A phenylalanine in a loop is the most distinctive residue of this site on the target, a lipocalin-like domain-containing protein. The strands of the site offer an isoleucine, several small residues and two arginines. All structures and outcomes described here were computed rather than measured, and real binding may differ.

Target sequence: MNKGLLLGAALGLSLACSMPGAAQEKGIWRAASKTAKSITGDVAFGDERISIYFSGYAIAQIRPLTPVEIGAAFDSDSTAGGSGNLYRLSIPGTKKFMHGTTMCGGEETQWLATYSVGKSLQMSFFSGATMPVFTPEALGSSTNLCGTYSYVR

Starting minibinder, 69 residues: QPPPSLSEVEEAVRQIKAIKNFEDMIRALESADSDTLMLFMVVPDDLSEAVQEAIRSILERRKAEEEAQ

The binder initially met the target mainly through two helices. Helix 3 laid Asp35, Met38, Leu39, Met41 and Val42 across the strands, while helix 4 gathered Leu59, Glu60 and Lys63 around that loop residue, the target's Phe54. Each variant was made from the best design up to that point, called the parent sequence.

The first substitution, M38R, replaced a helix 3 methionine that lay against the target's Asp42, Val43 and Ala44. Against the parent sequence, it likely lost on predicted binding. The binder adopted a different pose, in which the arginine touched only Asp42. Even with that acid nearby, the patch seemed to suit a nonpolar side chain better than a charged one.

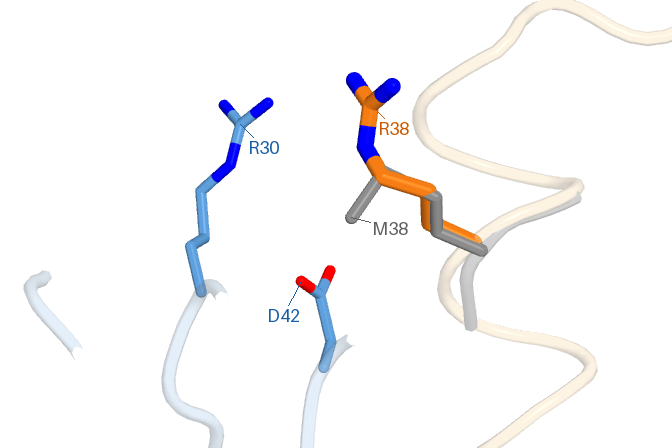
M38R near target Arg30 and Asp42, with the old binder laid onto the new pose, the old side chain gray, the new one orange and target residues blue. Throughout, dashed lines are the polar contacts of just the one model drawn; the text follows the consensus of the predictions, so the two can differ.

M41L+V43N changed two helix 3 residues. Met41 made a backbone hydrogen bond to the target's Arg49 and rested on Ser55, while the binder's Val43 only grazed Arg49. In the prediction, this variant looked like a worse binder than the parent sequence. Leu41 kept the methionine's contacts and added target Phe54, and Asn43 still only grazed Arg49. These contacts did not explain the loss, and the pair alone could not show which substitution caused it.

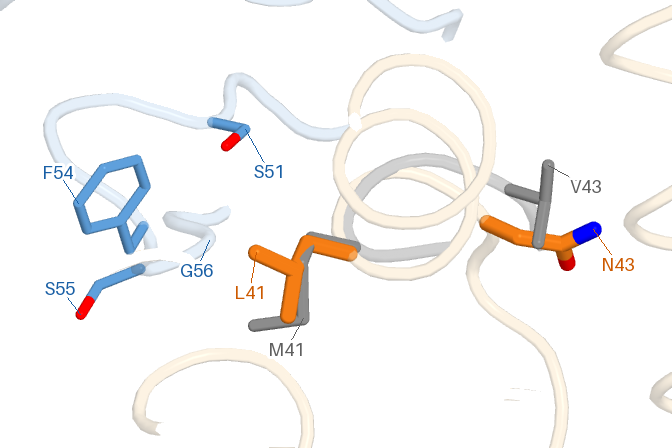
M41L+V43N with target Ser51, Phe54, Ser55 and Gly56.

D35A+L39A shortened two side chains on helix 3. Asp35 had touched the target's Ile28 and formed a salt bridge with Arg30, and Leu39 had covered Gly27 and Ile28. What the pair did, basically, was reduce predicted binding sharply. The binder could no longer be placed reliably on the target. Removing a charge pair and a nonpolar contact together probably left this part of the helix without an anchor.

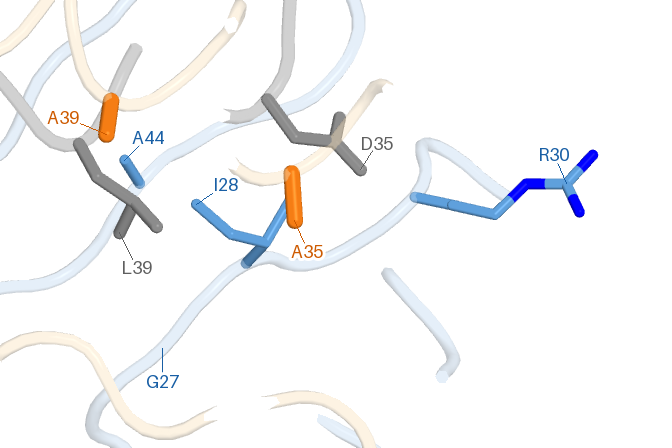
D35A+L39A with target Gly27, Ile28, Arg30 and Ala44.

D35S+E60M altered the same salt-bridging aspartate, along with a helix 4 glutamate that leaned on the target's Phe54. Against the parent sequence, the pair was predicted to lose on binding. The pose shifted, and Ser35 merely brushed target Ile28, with no bridge to Arg30, while Met60 stayed on Phe54. The missing salt bridge was a plausible cause, although neither substitution was tested alone.

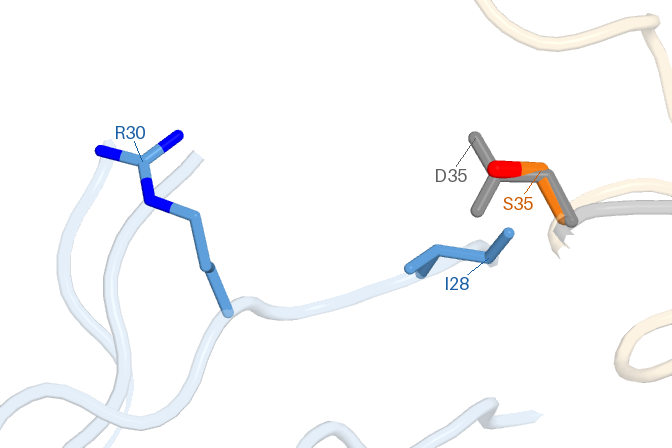
D35S with target Ile28 and Arg30.

M41L was then made by itself, replacing the methionine that met the target's Arg49 and Ser55. As modelled, the variant looked like a better binder than the parent sequence, and it was carried forward. Leu41 held the backbone hydrogen bond to Arg49 and fitted against Ser51, Phe54 and Ser55, so its branched side chain may have filled this spot more fully. The result also implicated V43N in the earlier loss, perhaps because asparagine supports a helix poorly.

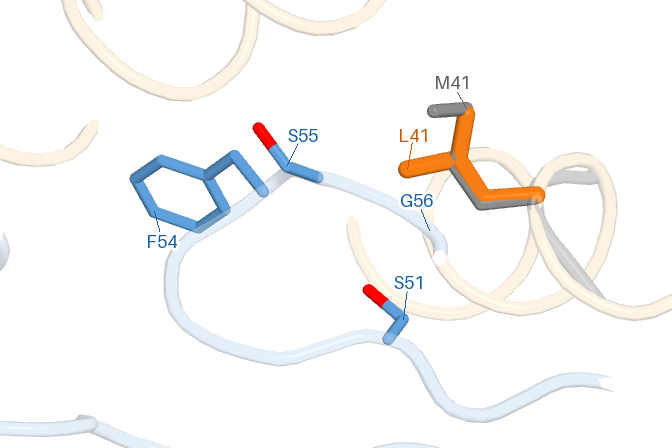
M41L with target Ser51, Phe54, Ser55 and Gly56.

L6F+E60K enlarged a helix 1 leucine that touched the target's Lys26 and reversed the charge of the glutamate beside target Phe54. What the pair did was boost predicted binding, and both substitutions joined the parent sequence. Phe6 spread over the target's Lys26, Gly27 and Gly46, and Lys60 reached Tyr53 as well as Phe54. The binder's Arg56 also gained a hydrogen bond to the Phe54 backbone. Glycines leave backbone open for a flat ring to lie on, which may have helped, but either substitution could have supplied the gain.

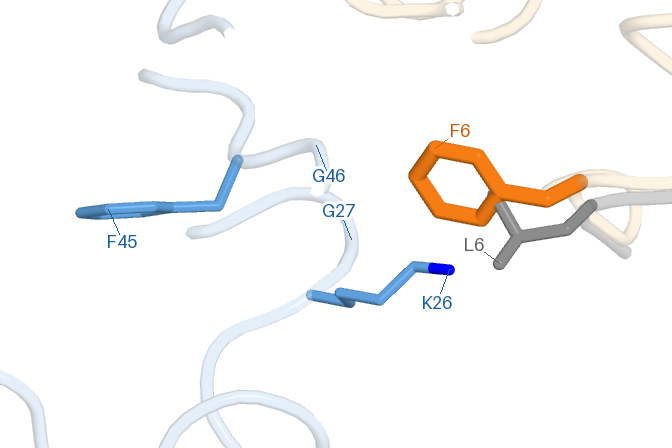
L6F with target Lys26, Gly27, Phe45 and Gly46.

L41S+V42L changed neighbours on helix 3. Leu41 had met the target's Arg49 and Phe54, and Val42 had nestled among Ala44, Phe45, Gly46, Arg49, Ile50 and Ser51. Against the parent sequence, the pair likely lost heavily on computed binding. Ser41 kept the backbone bond and added a hydrogen bond to target Ser51 but left Phe54, while Leu42 touched the same residues as valine. Lost nonpolar contact at 41, crowding at 42, or both may have outweighed the new bond.

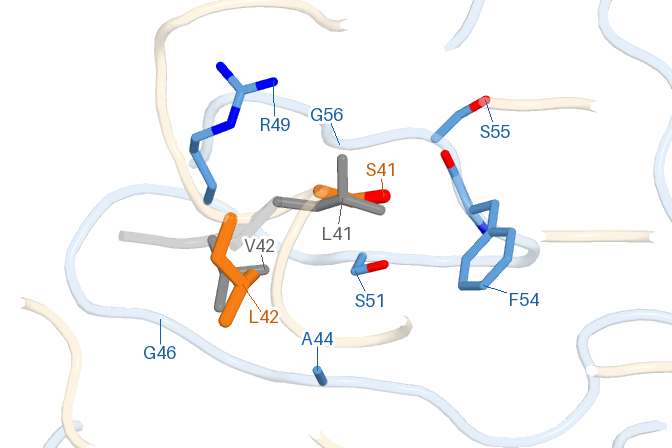
L41S+V42L with target Ala44, Gly46, Arg49, Ser51 and Phe54.

L39Q put a polar amide in place of the helix 3 leucine over the target's Gly27 and Ile28. In the prediction, this variant looked like a far worse binder than the parent sequence. Gln39 still reached Ile28 but not Gly27. Burying an amide against isoleucine probably cost it hydrogen bonds to water without offering replacements.

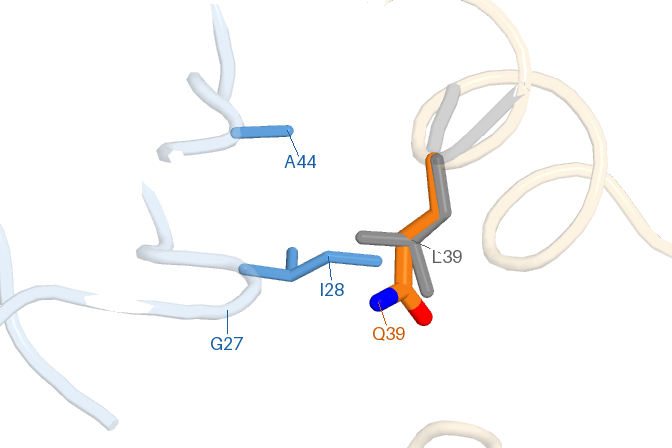
L39Q with target Gly27, Ile28 and Ala44.

M38R was tried again in the updated parent sequence, where Met38 touched the target's Asp42, Val43 and Phe54. Its basic effect was to reduce predicted binding greatly. No dependable pose emerged, so the arginine's contacts could not be read. As before, a long, charged side chain seemed ill suited to the methionine's place.

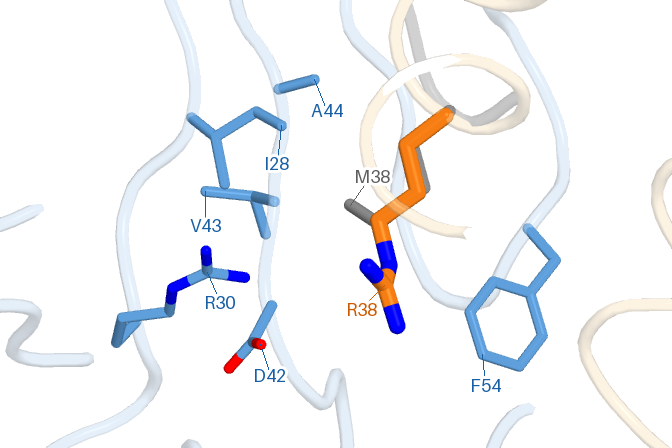
M38R, with the variant laid onto the earlier design's pose, near target Ile28, Arg30, Asp42, Val43, Ala44 and Phe54.

R56K exchanged a helix 4 arginine that lay on the target's Phe54, hydrogen bonded to its backbone and to Ser55, and sat near the like charge of Lys95. Against the parent sequence, it likely tied on predicted binding and was not kept. Lys56 lost the backbone bond but preserved the rest, suggesting that this bond contributed little.

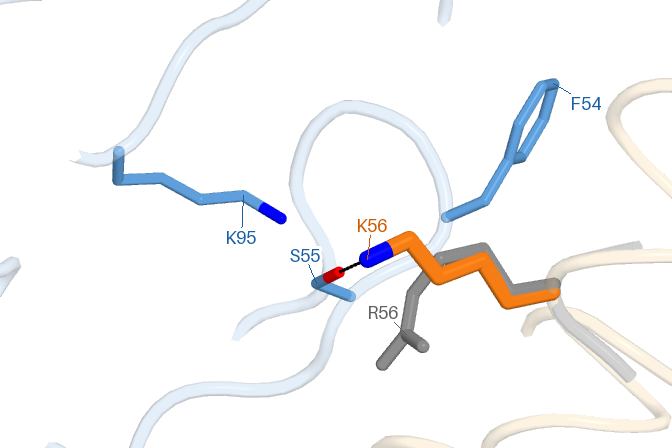
R56K with target Phe54, Ser55 and Lys95.

K63F placed a ring on helix 4 where lysine had rested against the target's Phe54 and Met98. The modelled variant looked like neither a better nor a worse binder than the parent sequence, so lysine stayed. Phe63 touched the same residues. The lysine's hydrocarbon stem may already have provided what contact was useful there.

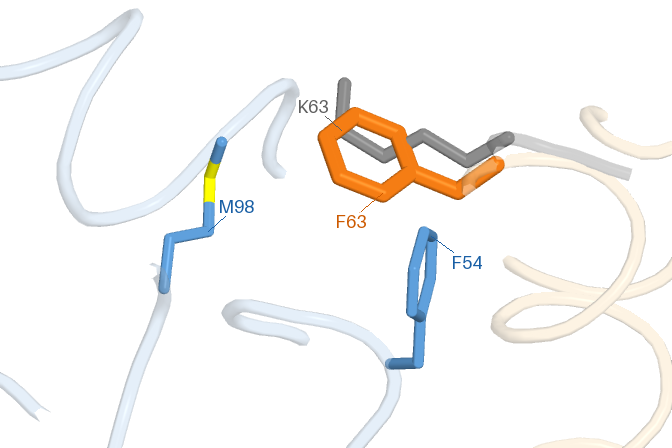
K63F with target Phe54 and Met98.

R56W replaced the arginine that bonded to the target's Phe54 and Ser55 near Lys95. What it did, basically, was leave predicted binding as it was, and it was set aside. Trp56 lay on Phe54 with neither the hydrogen bonds nor the like charge. Those changes may have cancelled, or the position may simply have mattered little.

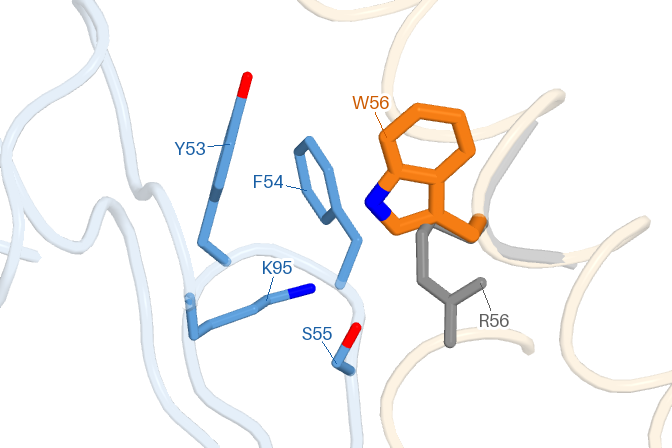
R56W with target Tyr53, Phe54, Ser55 and Lys95.

L41M restored the original methionine where leucine touched the target's Phe54 and bonded through the backbone to Arg49. Against the parent sequence, the reversal was expected to tie on binding, and leucine remained. Met41 kept that bond and traded Phe54 for Ser55, while the binder's Arg56 lost its hydrogen bonds. Leucine's earlier advantage apparently depended on the surrounding sequence, for reasons the contacts did not reveal.

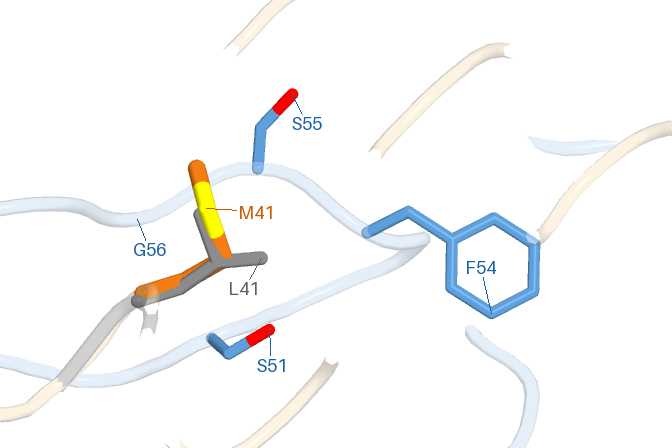
L41M with target Ser51, Phe54, Ser55 and Gly56.

M38Y brought an aromatic ring to the helix 3 position facing the target's Asp42, Val43 and Phe54. As computed, the variant looked like a much worse binder than the parent sequence. Tyr38 hydrogen bonded to the Asp42 backbone and also touched Ala44, Ser51 and Phe54, but helix 4 lost contacts with target Ser55, Tyr53 and Met98. The rigid ring may have won its local contacts at the expense of the wider fit.

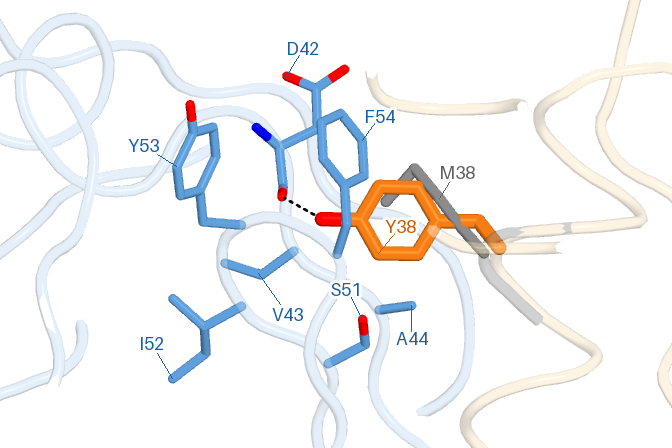
M38Y with target Asp42, Val43, Ala44, Ser51, Tyr53 and Phe54.

V42L+K63L enlarged the valine seated between the target's Ala44 and Ser51 and replaced the lysine on Phe54 and Met98. The net effect was to reduce predicted binding. Leu42 lost touch with target Phe45 and Gly46, whereas Leu63 kept its partners and added Tyr53. Since position 63 had tolerated phenylalanine, a poor fit of leucine at 42 was the likelier cause, though it was not isolated.

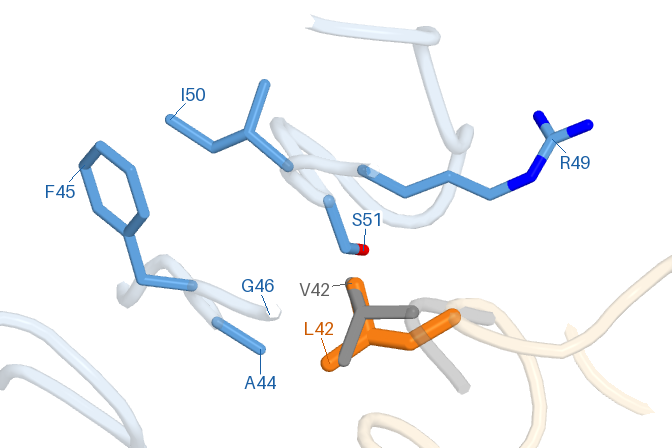
V42L with target Ala44, Phe45, Gly46, Arg49, Ile50 and Ser51.

P44S+L59G changed a proline in the loop after helix 3, which had no consistent target contact, and a helix 4 leucine lying on the target's Phe54. Against the parent sequence, the pair likely won on predicted binding, and both were carried forward. Ser44 made a backbone hydrogen bond to target Arg49. Gly59 hardly reached Phe54, but the binder's Ser34 now met that ring. Replacing proline may have freed the loop to bond, and removing leucine may have let the helices settle around Phe54, but their contributions could not be separated.

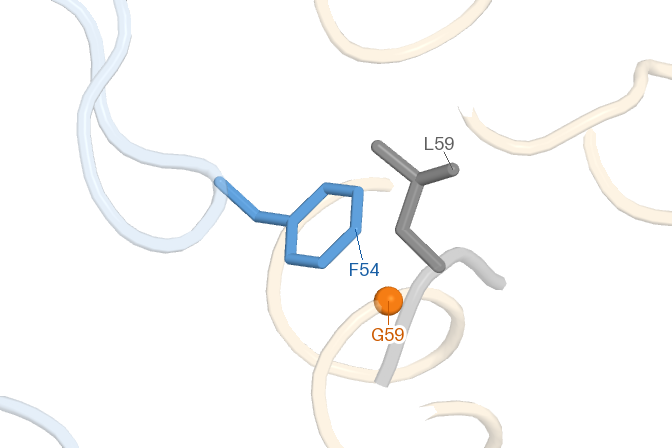
L59G with target Phe54.

L39R introduced a charge where the helix 3 leucine sat on the target's Ile28. In the prediction, this variant looked like a far worse binder than the parent sequence. Its position on the target was too uncertain to assign contacts. Together with L39Q, it suggested that Ile28 needed a nonpolar partner here.

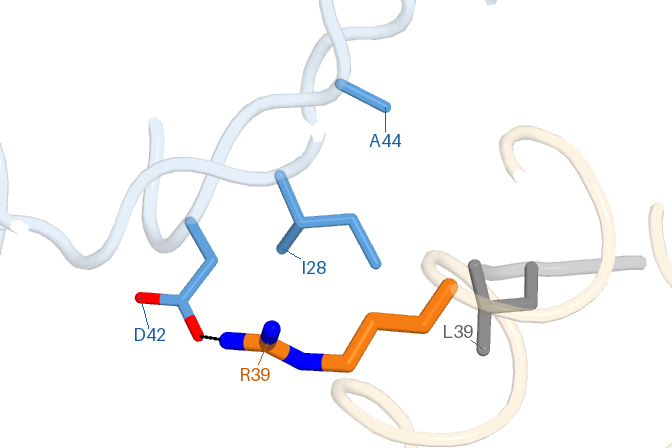
L39R with target Ile28, Asp42 and Ala44.

P3I replaced a proline near the binder's amino terminus that had come to rest on the target's Ile28. What it did was leave expected binding unchanged, so proline was retained. Ile3 also touched Ile28, and either nonpolar side chain seemed adequate for this contact.

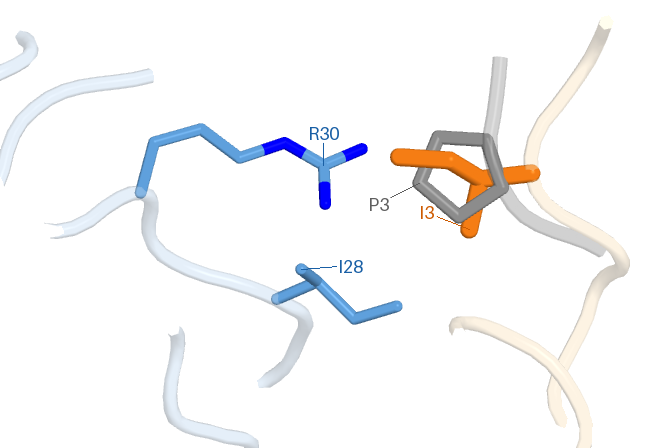
P3I, with the old binder laid onto the new pose, near target Ile28 and Arg30.

K60V removed a helix 4 lysine that lay against the target's Tyr53, close to the like charge of Lys95. Against the parent sequence, it likely tied on predicted binding and was not adopted. Val60 kept the Tyr53 contact without the charge, which suggested that a positive charge at 60 was neither essential nor very costly.

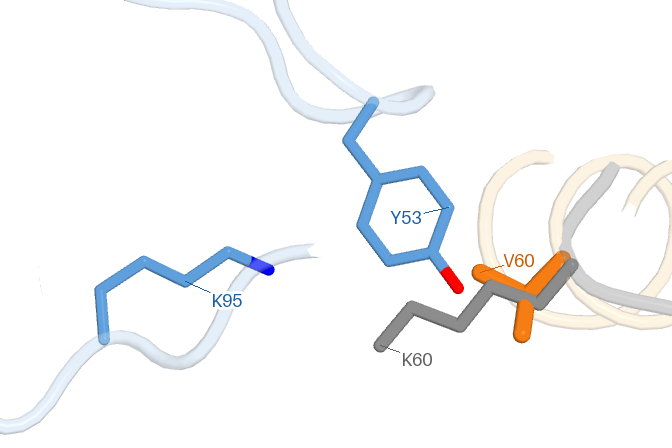
K60V with target Tyr53 and Lys95.

The best design overall carried L6F+M41L+P44S+L59G+E60K. It was predicted to bind far better than the starting design, with a confidently modelled interface.

Final sequence: QPPPSFSEVEEAVRQIKAIKNFEDMIRALESADSDTLMLFLVVSDDLSEAVQEAIRSIGKRRKAEEEAQ

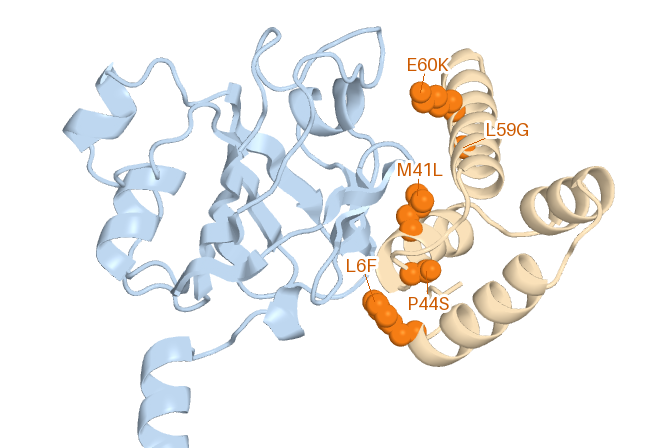
The whole final complex, with the target pale blue, the binder pale orange and side chains that differ from the start as orange spheres.

The predictions favored a binder anchored by helix 3. That meant an aspartate at 35 to pair with the target's Arg30, a flexible, nonpolar methionine at 38, and a leucine at 39 over target Ile28. Position 41 suited leucine or methionine, with a backbone hydrogen bond to target Arg49, and position 42 appeared to suit a compact valine against target Ala44, Ile50 and Ser51. Around this core, the favored additions came in pairs: an aromatic ring at 6 over the target's glycines with lysine at 60, and serine at 44 bonding to Arg49 with glycine at 59. Binder positions 3, 56, 60 and 63 accepted quite different side chains with little predicted change.

The predictions most clearly disfavored arginine or tyrosine at 38 and polar or charged residues at 39, and they also pointed against asparagine at 43. Removing the acid at 35, placing serine at 41 and enlarging 42 to leucine appeared only in disfavored pairs, so each looked best avoided, with less certainty about its individual cost.